# Shaping a nanobody against a cupin surface

The surface this nanobody covers combines loops and strands, with hydrophobic side chains set among acidic ones. It belongs to a cupin type-2 domain-containing protein from Peptidiphaga gingivicola. All structures and outcomes here are computed predictions, with no binding measurements behind them.

Target sequence: MFPRGDRLPEGTFTGAAYLYPLEDNDLLNAGAVTFEPGARNNWHAHPVAQLLVVTAGEALCKEEGKPAVRVRTGESAYTPAGVRHWHGAVPDAEMTHVAVTLKGPDGPVEWGRPVTDEEYAQAAAEAV

Starting nanobody: EVQLVESGGGLVQAGGSLRLSCVASGITKRFYVVAWYRQPPGNERDWVATILFDGIAYADSVKGRFTVSRDNAKNTLYLQMNSLEPEDTATYYCWDFSHKIWGQGTLVTVSS

Structure prediction before any mutation:
Amino acid sequence: MFPRGDRLPEGTFTGAAYLYPLEDNDLLNAGAVTFEPGARNNWHAHPVAQLLVVTAGEALCKEEGKPAVRVRTGESAYTPAGVRHWHGAVPDAEMTHVAVTLKGPDGPVEWGRPVTDEEYAQAAAEAV
Amino acid sequence: EVQLVESGGGLVQAGGSLRLSCVASGITKRFYVVAWYRQPPGNERDWVATILFDGIAYADSVKGRFTVSRDNAKNTLYLQMNSLEPEDTATYYCWDFSHKIWGQGTLVTVSS
């Protein structure tokens, strides 16, 4: 559906992720992000909401304090402001999602620590 | 045509501070994803910090010592480097993902 785009720099992902930009303005950022199998971003929280729409493959999505869930092609995941979470591809397939991240009055995305292999494996085992 | 120009490098004693600047020209709107890298003499470029979706991530080796900031009105990215160590000696580059360009680099030398 989307071009793969270019490899994102290090710092906020484990494994390889690629960005194809869609929109960046005063209200929101949007991009198609492709994750190689097993790749995922760091724990993070947005100051305002984020919507993910999976356009290819399957995602794992994990909010702090909740079981991980599987999000399939054609499905979406909505993360409210301030909720610490991560997302990425399932272990055995690439995943692409469109991420729409709303901008609010002051405050960047707060990127946290990487998701460990142990945490990722637990999420993959528990997700339905 | 977009260009990135780094400045602010120089010689500094261990424990000292420097602030680097990366000025973009030819930008029609904004940086989308920007990163700082450094290349120690005789070595490969190492990642230092990334601005992604207006959030910032740092390499473990610089956390707590380096701070990135951005002035969108001036199309300028800053790297504030504190508590510098000889291991921080490198040519520092900024990189813009959207235009796939590097700056020319600015040399930082930290003496003991």
């Amino acid at each position: 559906m989307f071009p793969r785009g270019d490899r994102l720099p290090e710092g906020t992902f484990t494994g390889a992720a690629y960005l194809y930009p869609l929109e960046d303005n005063d209200l929101l950022n949007a991009g198609a992000v492709t994750f190689e199998p097993g790749a995922r971003n760091n724990w993070h929280a947005h100051p305002v909401a984020q919507l993910l729409v999976v356009t290819a493959g399957e995602a794992l999505c994990k909010e702090e304090g909740k079981p991980a869930v599987r999000v399939r092609t054609g499905e979406s995941a909505y993360t409210p402001a301030g909720v610490r979470h991560w997302h990425g591809a399932v272990p055995d397939a690439e995943m692409t999602h469109v991420a729409v991240t709303l901008k609010g009055p002051d405050g960047p995305v707060e990127w946290g620590r990487p998701v460990t292999d142990e945490e990722y494996a637990q999420a993959a085992a528990e997700a339905v | 045509e977009v260009q990135l120009v780094e400045s602010g490098g120089g010689l500094v004693q261990a424990g000292g501070s420097l602030r680097l600047s990366c000025v973009a020209s030819g930008i029609t709107k904004r940086f989308y994803v920007v990163a700082w890298y450094r290349q120690p003499p005789g070595n490969e470029r190492d990642w230092v910090a990334t601005i992604l979706f207006d959030g910032i991530a740092y390499a473990d080796s610089v956390k707590g010592r380096f701070t990135v900031s951005r002035d969108n009105a001036k199309n300028t990215l800053y790297l504030q480097m504190n508590s510098l160590e000889p291991e921080d000696t490198a040519t520092y580059y900024c990189w813009d993902f959207s235009h796939k360009i590097w700056g020319q680099g600015t040399l930082v030398t930290v003496s003991s």

Numbering runs sequentially along each chain, without an antibody scheme. Each variant is built from, and compared with, the best design so far, called the incumbent. All substitutions are in the binder.

## The binding loops and the target's N-terminal stretch

The binder's Tyr32, in CDR1, rests on target Leu19, Pro21 and Asp24, while its Ala57, in CDR2, meets Gly11. What follows from Y32Q with A57L?

Predicted binding is weaker, and no reliable pose emerges. Losing the aromatic ring or crowding the target loop could be responsible.

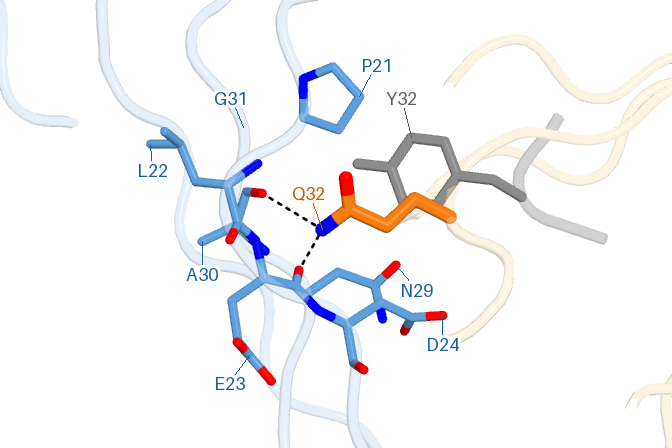
Y32Q near target Pro21 and Asp24, with the old side chain gray, the new one orange and target residues blue. Only one of the repeated predictions is pictured each time, with dashes for its possible hydrogen bonds; the text goes by what most predictions agree on, which may be fewer bonds.

In CDR2, Thr50 touches target Pro9 and hydrogen-bonds to the Glu10 backbone, while Gly55 grazes Pro108, Val109 and Trp111. How do T50A and G55Y fare?

The modelled interface deteriorates, leaving the binder's placement uncertain. Tyrosine may be too bulky here, or the threonine contacts may be missed.

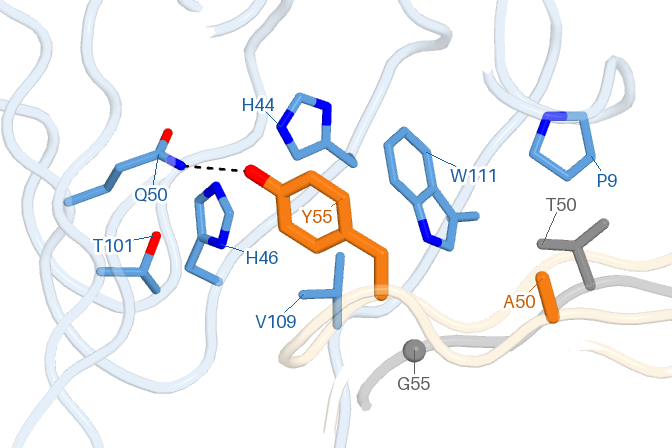
G55Y and T50A with target Pro9, Val109 and Trp111.

In CDR3, Phe97 lies against target Asp6 and Leu19, and Lys100 forms a salt bridge with Asp6. What do F97G and K100E do?

This variant is predicted to bind far more tightly and becomes the incumbent. The pose shifts: Gly97 makes a backbone-to-backbone hydrogen bond with target Arg7, which Glu100 also touches. Binder Val33 gains Asp6 and Leu19, Leu52 trades Phe13 for Leu8, and Thr50 loses its hydrogen bond. Removing the ring plausibly lets the backbones meet, and glutamate may suit the positive arginine, but the effects cannot be separated.

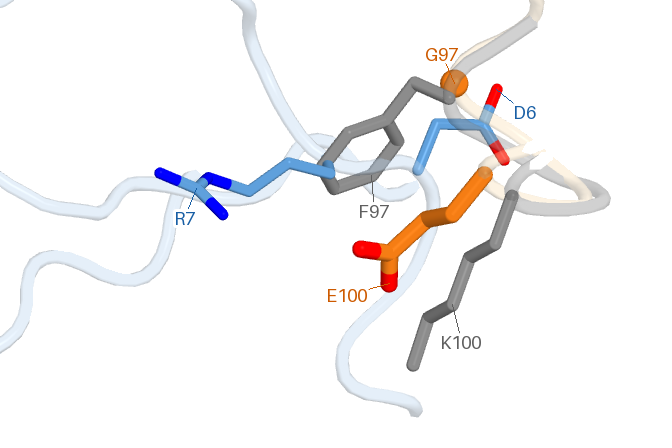
F97G and K100E beside target Asp6 and Arg7, with the old binder laid onto the new pose.

Binder Tyr32 now rests on target Pro21, and Ser98 hydrogen-bonds to Asp6. What if Y32R and S98D put charges there?

The pair is predicted to weaken binding. Arg32 keeps Pro21, but Asp98 hardly reaches Asp6, perhaps through charge repulsion. Binder Arg30 also loses its salt bridge to target Asp24, and packing against Leu8 and Leu19 thins.

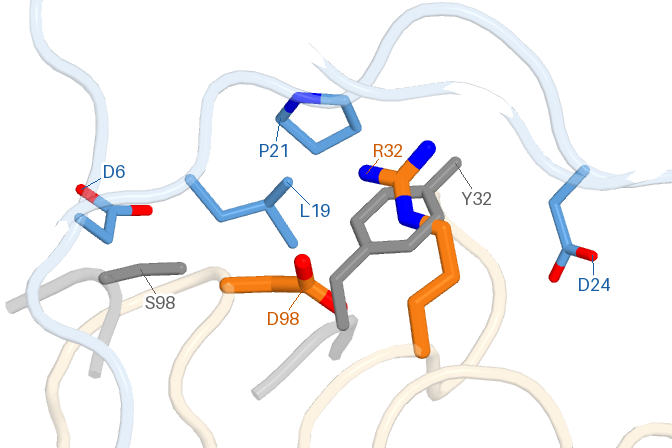
Y32R and S98D with target Asp6, Pro21 and Asp24.

Binder Val33 nestles among target Asp6, Leu8, Pro9 and Leu19, while Gly97 bonds to Arg7. Where do V33P and G97N lead?

Predicted binding is much weaker, with no dependable pose. Both substitutions restrict backbone freedom, which might distort the loops.

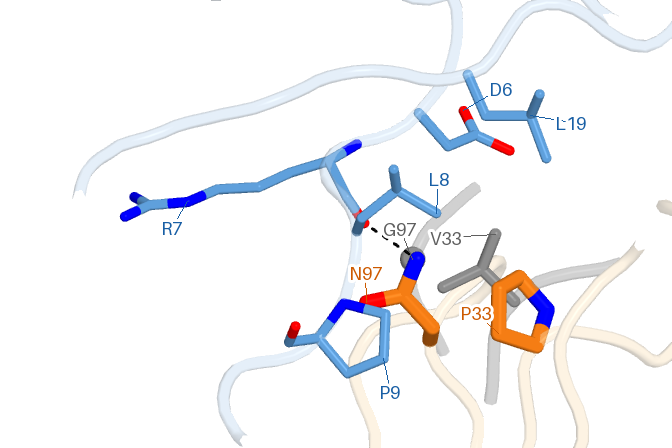
V33P and G97N with target Arg7, Leu8 and Pro9.

R30K alters the binder's bridge partner for target Asp24, and G97R the residue bonded to Arg7. How does the interface respond?

In the model it deteriorates sharply, and the binder finds no clear placement. Arginine may obstruct the backbone approach, while the shorter lysine may miss Asp24.

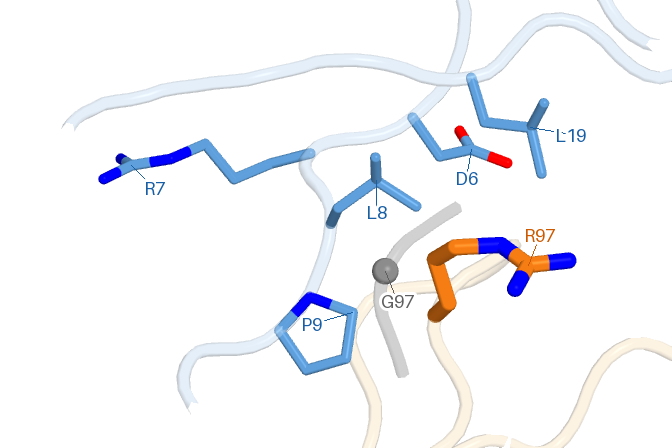
G97R near target Asp6, Arg7 and Leu8.

What about G55Y, at the fringe of target Pro108 and Val109, together with G97D, at the backbone bond to Arg7?

The variant is predicted to bind far more weakly. Without a trustworthy pose, contacts cannot explain why, though either glycine site may be short of room.

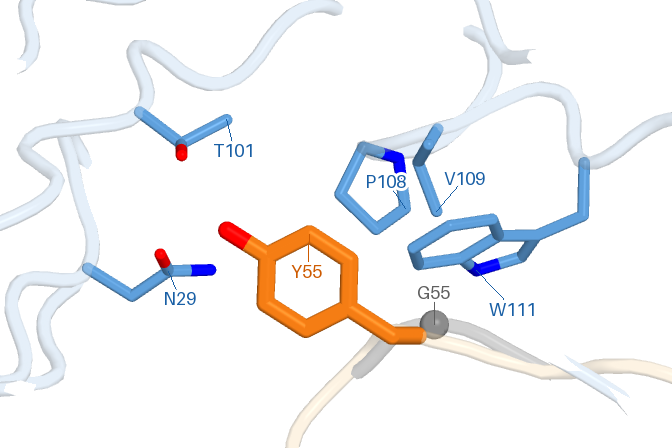
G55Y near target Pro108, Val109 and Trp111, with the variant laid onto the earlier design's pose.

Binder Leu52 touches target Leu8, and Ser98 hydrogen-bonds to Asp6. What comes of L52I with S98R?

Predicted binding is much stronger, making this the incumbent. Ile52 stays on Leu8, while Arg98 lies against Asp6 and forms a salt bridge. Isoleucine's branching may fit better, or the longer residue at 98 may cover Asp6 better; neither is tested alone.

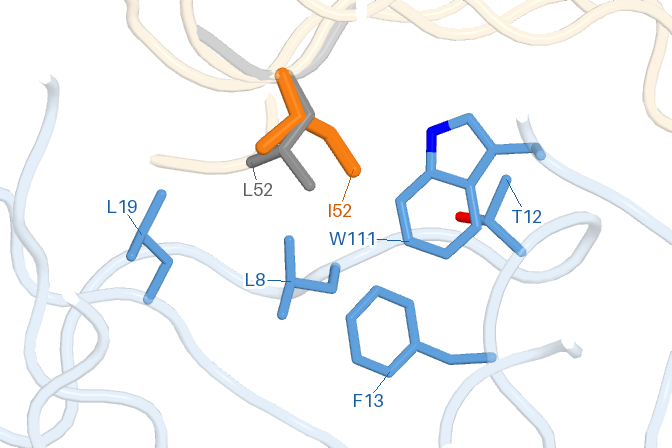
L52I among target Leu8, Phe13 and Trp111.

## Around target Pro9 and the interface rim

Binder Ala35 sits on target Pro9, and Asp54 forms a salt bridge with Lys103 near the like-charged Asp24. How do the larger side chains of A35N and D54E fit?

The modelled interface deteriorates greatly. Glu54 keeps both charged neighbours and adds a hydrogen bond to target Asn29. However, Asn35 only brushes Pro9, and binder Val33 and Trp95 lose it, suggesting that disturbed packing outweighs the new bond.

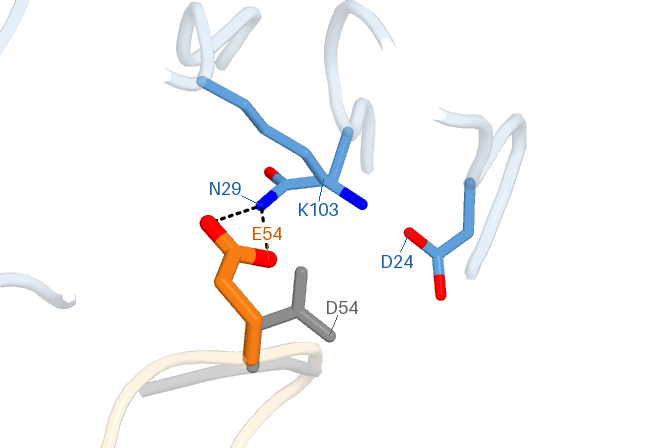
D54E with target Asp24, Asn29 and Lys103.

Binder Gly55 skims target Pro108 and Val109, while Trp95 in CDR3 covers Arg7 and Pro9. What is the effect of G55K with W95N?

Predicted binding is far weaker. Lys55 reaches target His44, His46, Val109 and Trp111, hydrogen-bonding to His46, and CDR2 gains contacts with Glu10 and Thr12. Yet Asn95 has no lasting partner, and binder Gly97 and Glu100 release Arg7. The CDR2 gains apparently cannot replace that grip.

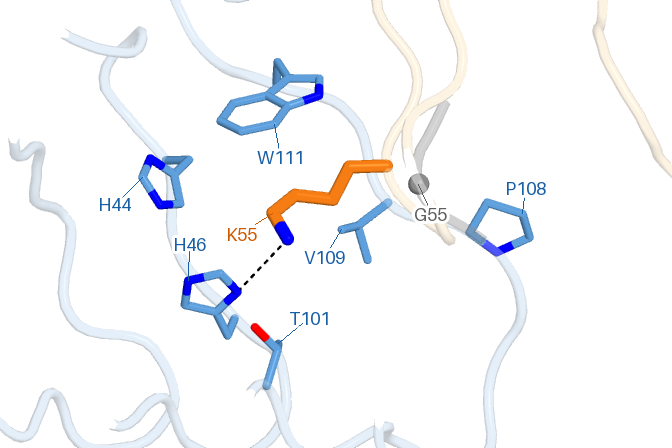
G55K with target His44, His46, Val109 and Trp111.

Binder Phe31 has no stable target contact, whereas Arg98 bridges to Asp6. What happens with F31L and R98Q?

The modelled interface improves, and the variant takes over as incumbent. Leu31 also lacks a steady partner, while Gln98 touches Asp6 without a salt bridge. The bridge thus seems dispensable, but the contacts do not explain the gain.

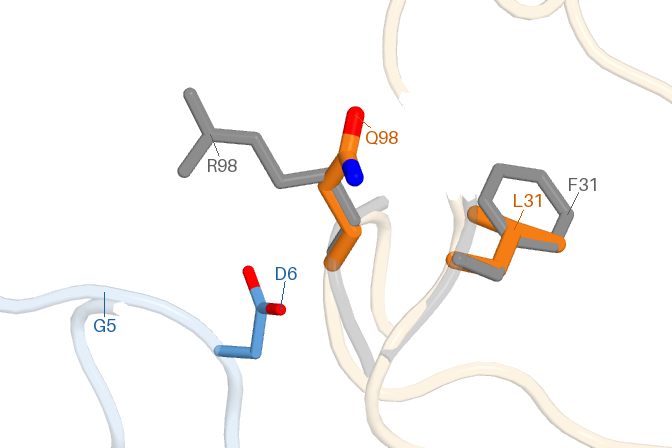
R98Q and F31L with target Gly5 and Asp6.

## CDR1 and CDR2 over the target's strands

Binder Tyr32 leans on target Pro21, and Ile56 just reaches Trp111. What do Y32P and I56L bring?

They are predicted to weaken binding greatly. Pro32 still meets Pro21, and Leu56 only skims Pro108, Val109 and Trp111. Such similar contacts explain little, though proline may strain CDR1.

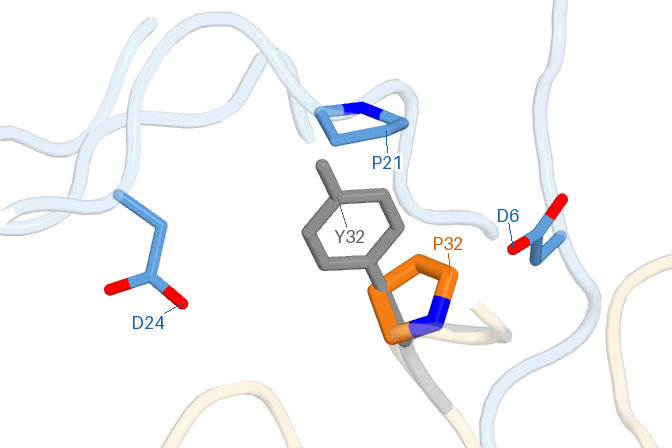
Y32P with target Asp6, Pro21 and Asp24.

Binder Ile52 contacts target Leu8, and Phe53 lies among Leu19, Pro21, Asp24, Asn29 and Ala30. How much do I52L and F53Y matter?

The variant is predicted to bind much more weakly. Leu52 retains Leu8, and Tyr53 hydrogen-bonds to the Ala30 backbone but leaves Pro21. Binder Asp54 also loses contact with target Pro108. Accommodating the hydroxyl or the different branching may displace CDR2.

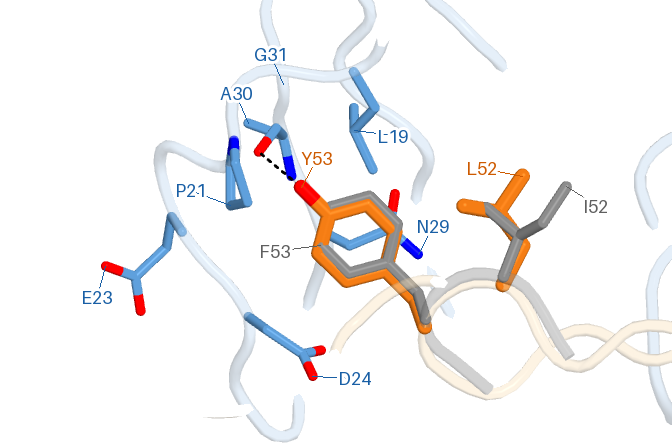
F53Y and I52L with target Leu19, Pro21 and Ala30.

Suppose F53Y, in that same patch, comes instead with A57F, where alanine touches target Trp111. What then?

Again, predicted binding is far weaker. Tyr53 bonds to the Ala30 backbone and keeps Pro21, Phe57 spreads over target Thr12, Val109 and Trp111, and binder Asp54 loses Pro108. Suspicion falls on the shared tyrosine, whose hydroxyl may be costly to bury, although it is never isolated.

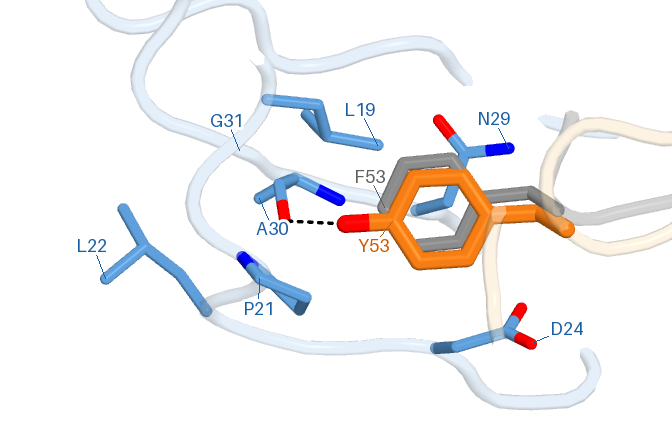
F53Y with target Leu19, Pro21, Asn29 and Ala30.

Binder Arg30 bridges to target Asp24, and Ile52 meets Leu8. How do the conservative R30K and I52L perform?

The modelled interface deteriorates markedly. Lys30 holds no steady contact, and Leu52 merely grazes Leu8 and Trp111. The binder's framework Tyr37 loses its hydrogen bond to Glu10, and Asp54 leaves Pro108. Reach and shape seem to matter beyond charge and hydrophobicity.

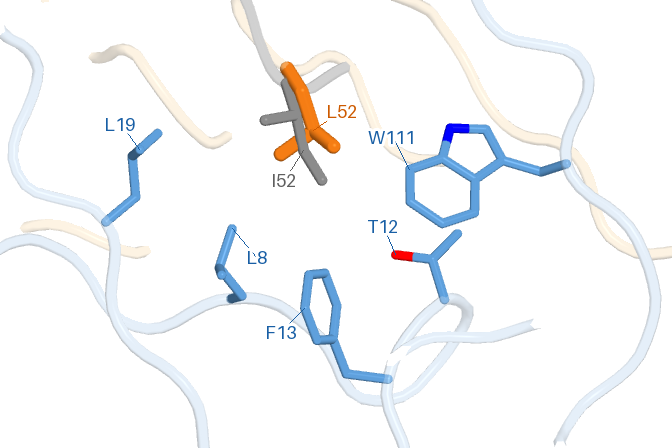
I52L with target Leu8, Phe13 and Trp111.

Binder Val33 contacts target Asp6, Leu8, Pro9 and Leu19, while Asp54 touches Pro108 and pairs with Lys103. What results from V33A and D54P?

Much weaker binding is predicted. Ala33 retains only Leu8 and Pro9, and Pro54 meets Asn29 and Val109 with no salt bridge. These losses probably outweigh new contacts from binder Trp47 to Glu10 and Ile52 to Pro9.

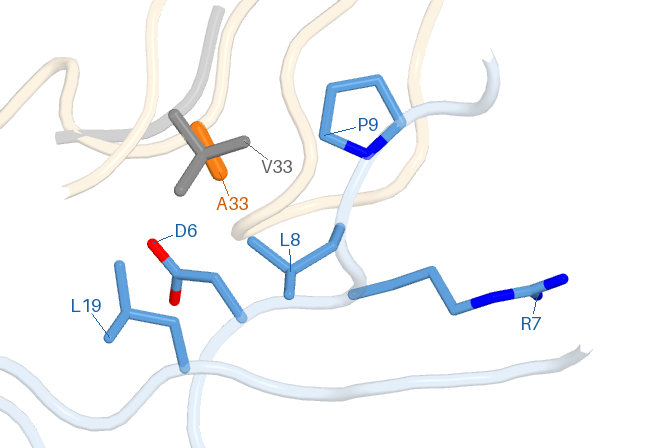
V33A with target Asp6, Leu8, Pro9 and Leu19.

## CDR3 beside target Arg7

Y32F removes a hydroxyl from the ring on target Pro21, and G97S adds a small side chain at the backbone bond to Arg7. Which way does binding move?

It is predicted to weaken substantially. Phe32 touches Pro21 and Asp24, Ser97 hydrogen-bonds to the Arg7 backbone, and binder Trp47 and Thr50 bond to the Glu10 backbone. But binder Trp95 and Glu100 lose Arg7, and Val33 loses Asp6, hinting that even serine unsettles this region.

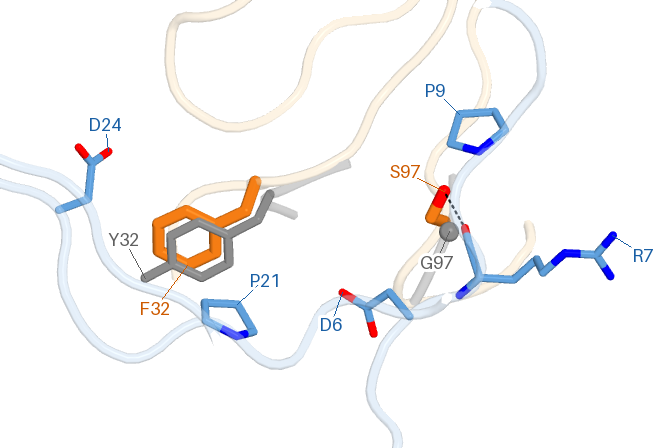
Y32F and G97S with target Arg7, Pro21 and Asp24.

With binder Ile56 brushing target Trp111 and Gly97 bonded to Arg7, what do I56L and G97E produce?

This variant is predicted to bind far more weakly. Leu56 gains Pro108 and backbone hydrogen bonds with Val109 and Trp111. Glu97 touches Arg7 without the backbone bond, while binder Val33 loses Asp6 and Leu19, and Tyr37 its bond to Glu10. An opposite charge seems a poor substitute for a close backbone approach.

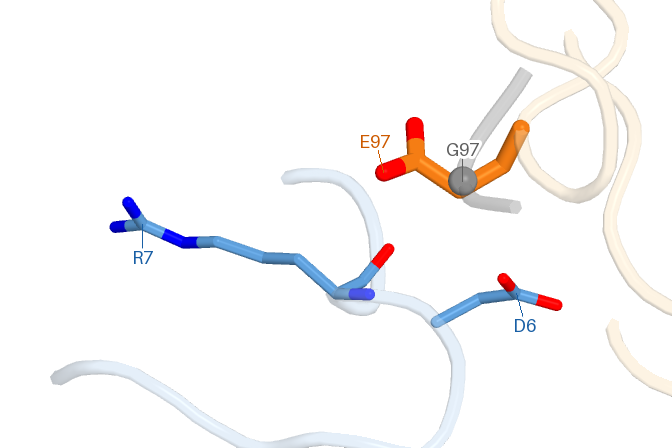
G97E beside target Asp6 and Arg7.

## The interface as a whole

The best design carries F31L, L52I, F97G, S98Q and K100E. It has a confidently modelled interface and is predicted to bind far more tightly than the starting nanobody.

Final sequence: EVQLVESGGGLVQAGGSLRLSCVASGITKRLYVVAWYRQPPGNERDWVATIIFDGIAYADSVKGRFTVSRDNAKNTLYLQMNSLEPEDTATYYCWDGQHEIWGQGTLVTVSS

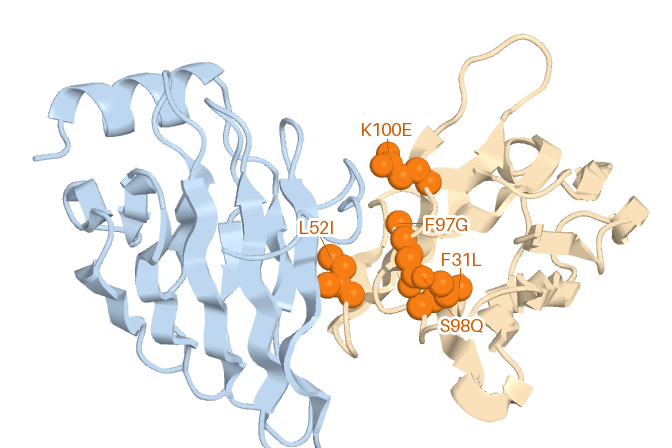
The final complex, with the target pale blue, the binder pale orange and side chains that differ from the start as orange spheres.

The predictions favor a binder that closely follows the target loop from Asp6 to Glu10. In CDR3, that means glycine at 97 for backbone pairing with Arg7, tryptophan at 95 over Arg7 and Pro9, glutamate at 100 beside Arg7, and a long polar residue such as glutamine at 98 against Asp6. The binder's branched Val33 and Ile52 cover Leu8, its small Ala35 leaves room for Pro9, and its Tyr37 hydrogen-bonds to Glu10.

Over the strands, they favor aromatic binder residues, Tyr32 and Phe53, flanked by salt bridges from Arg30 to target Asp24 and from Asp54 to target Lys103.

They disfavor restoring a side chain at binder position 97, bulk at 55, tyrosine at 53, and proline at 32, 33 or 54. Since substitutions come in pairs, each preference is an inference. Across the variants, extra contacts at the rim do not appear to repay a loosened hold on target Arg7 and Pro9.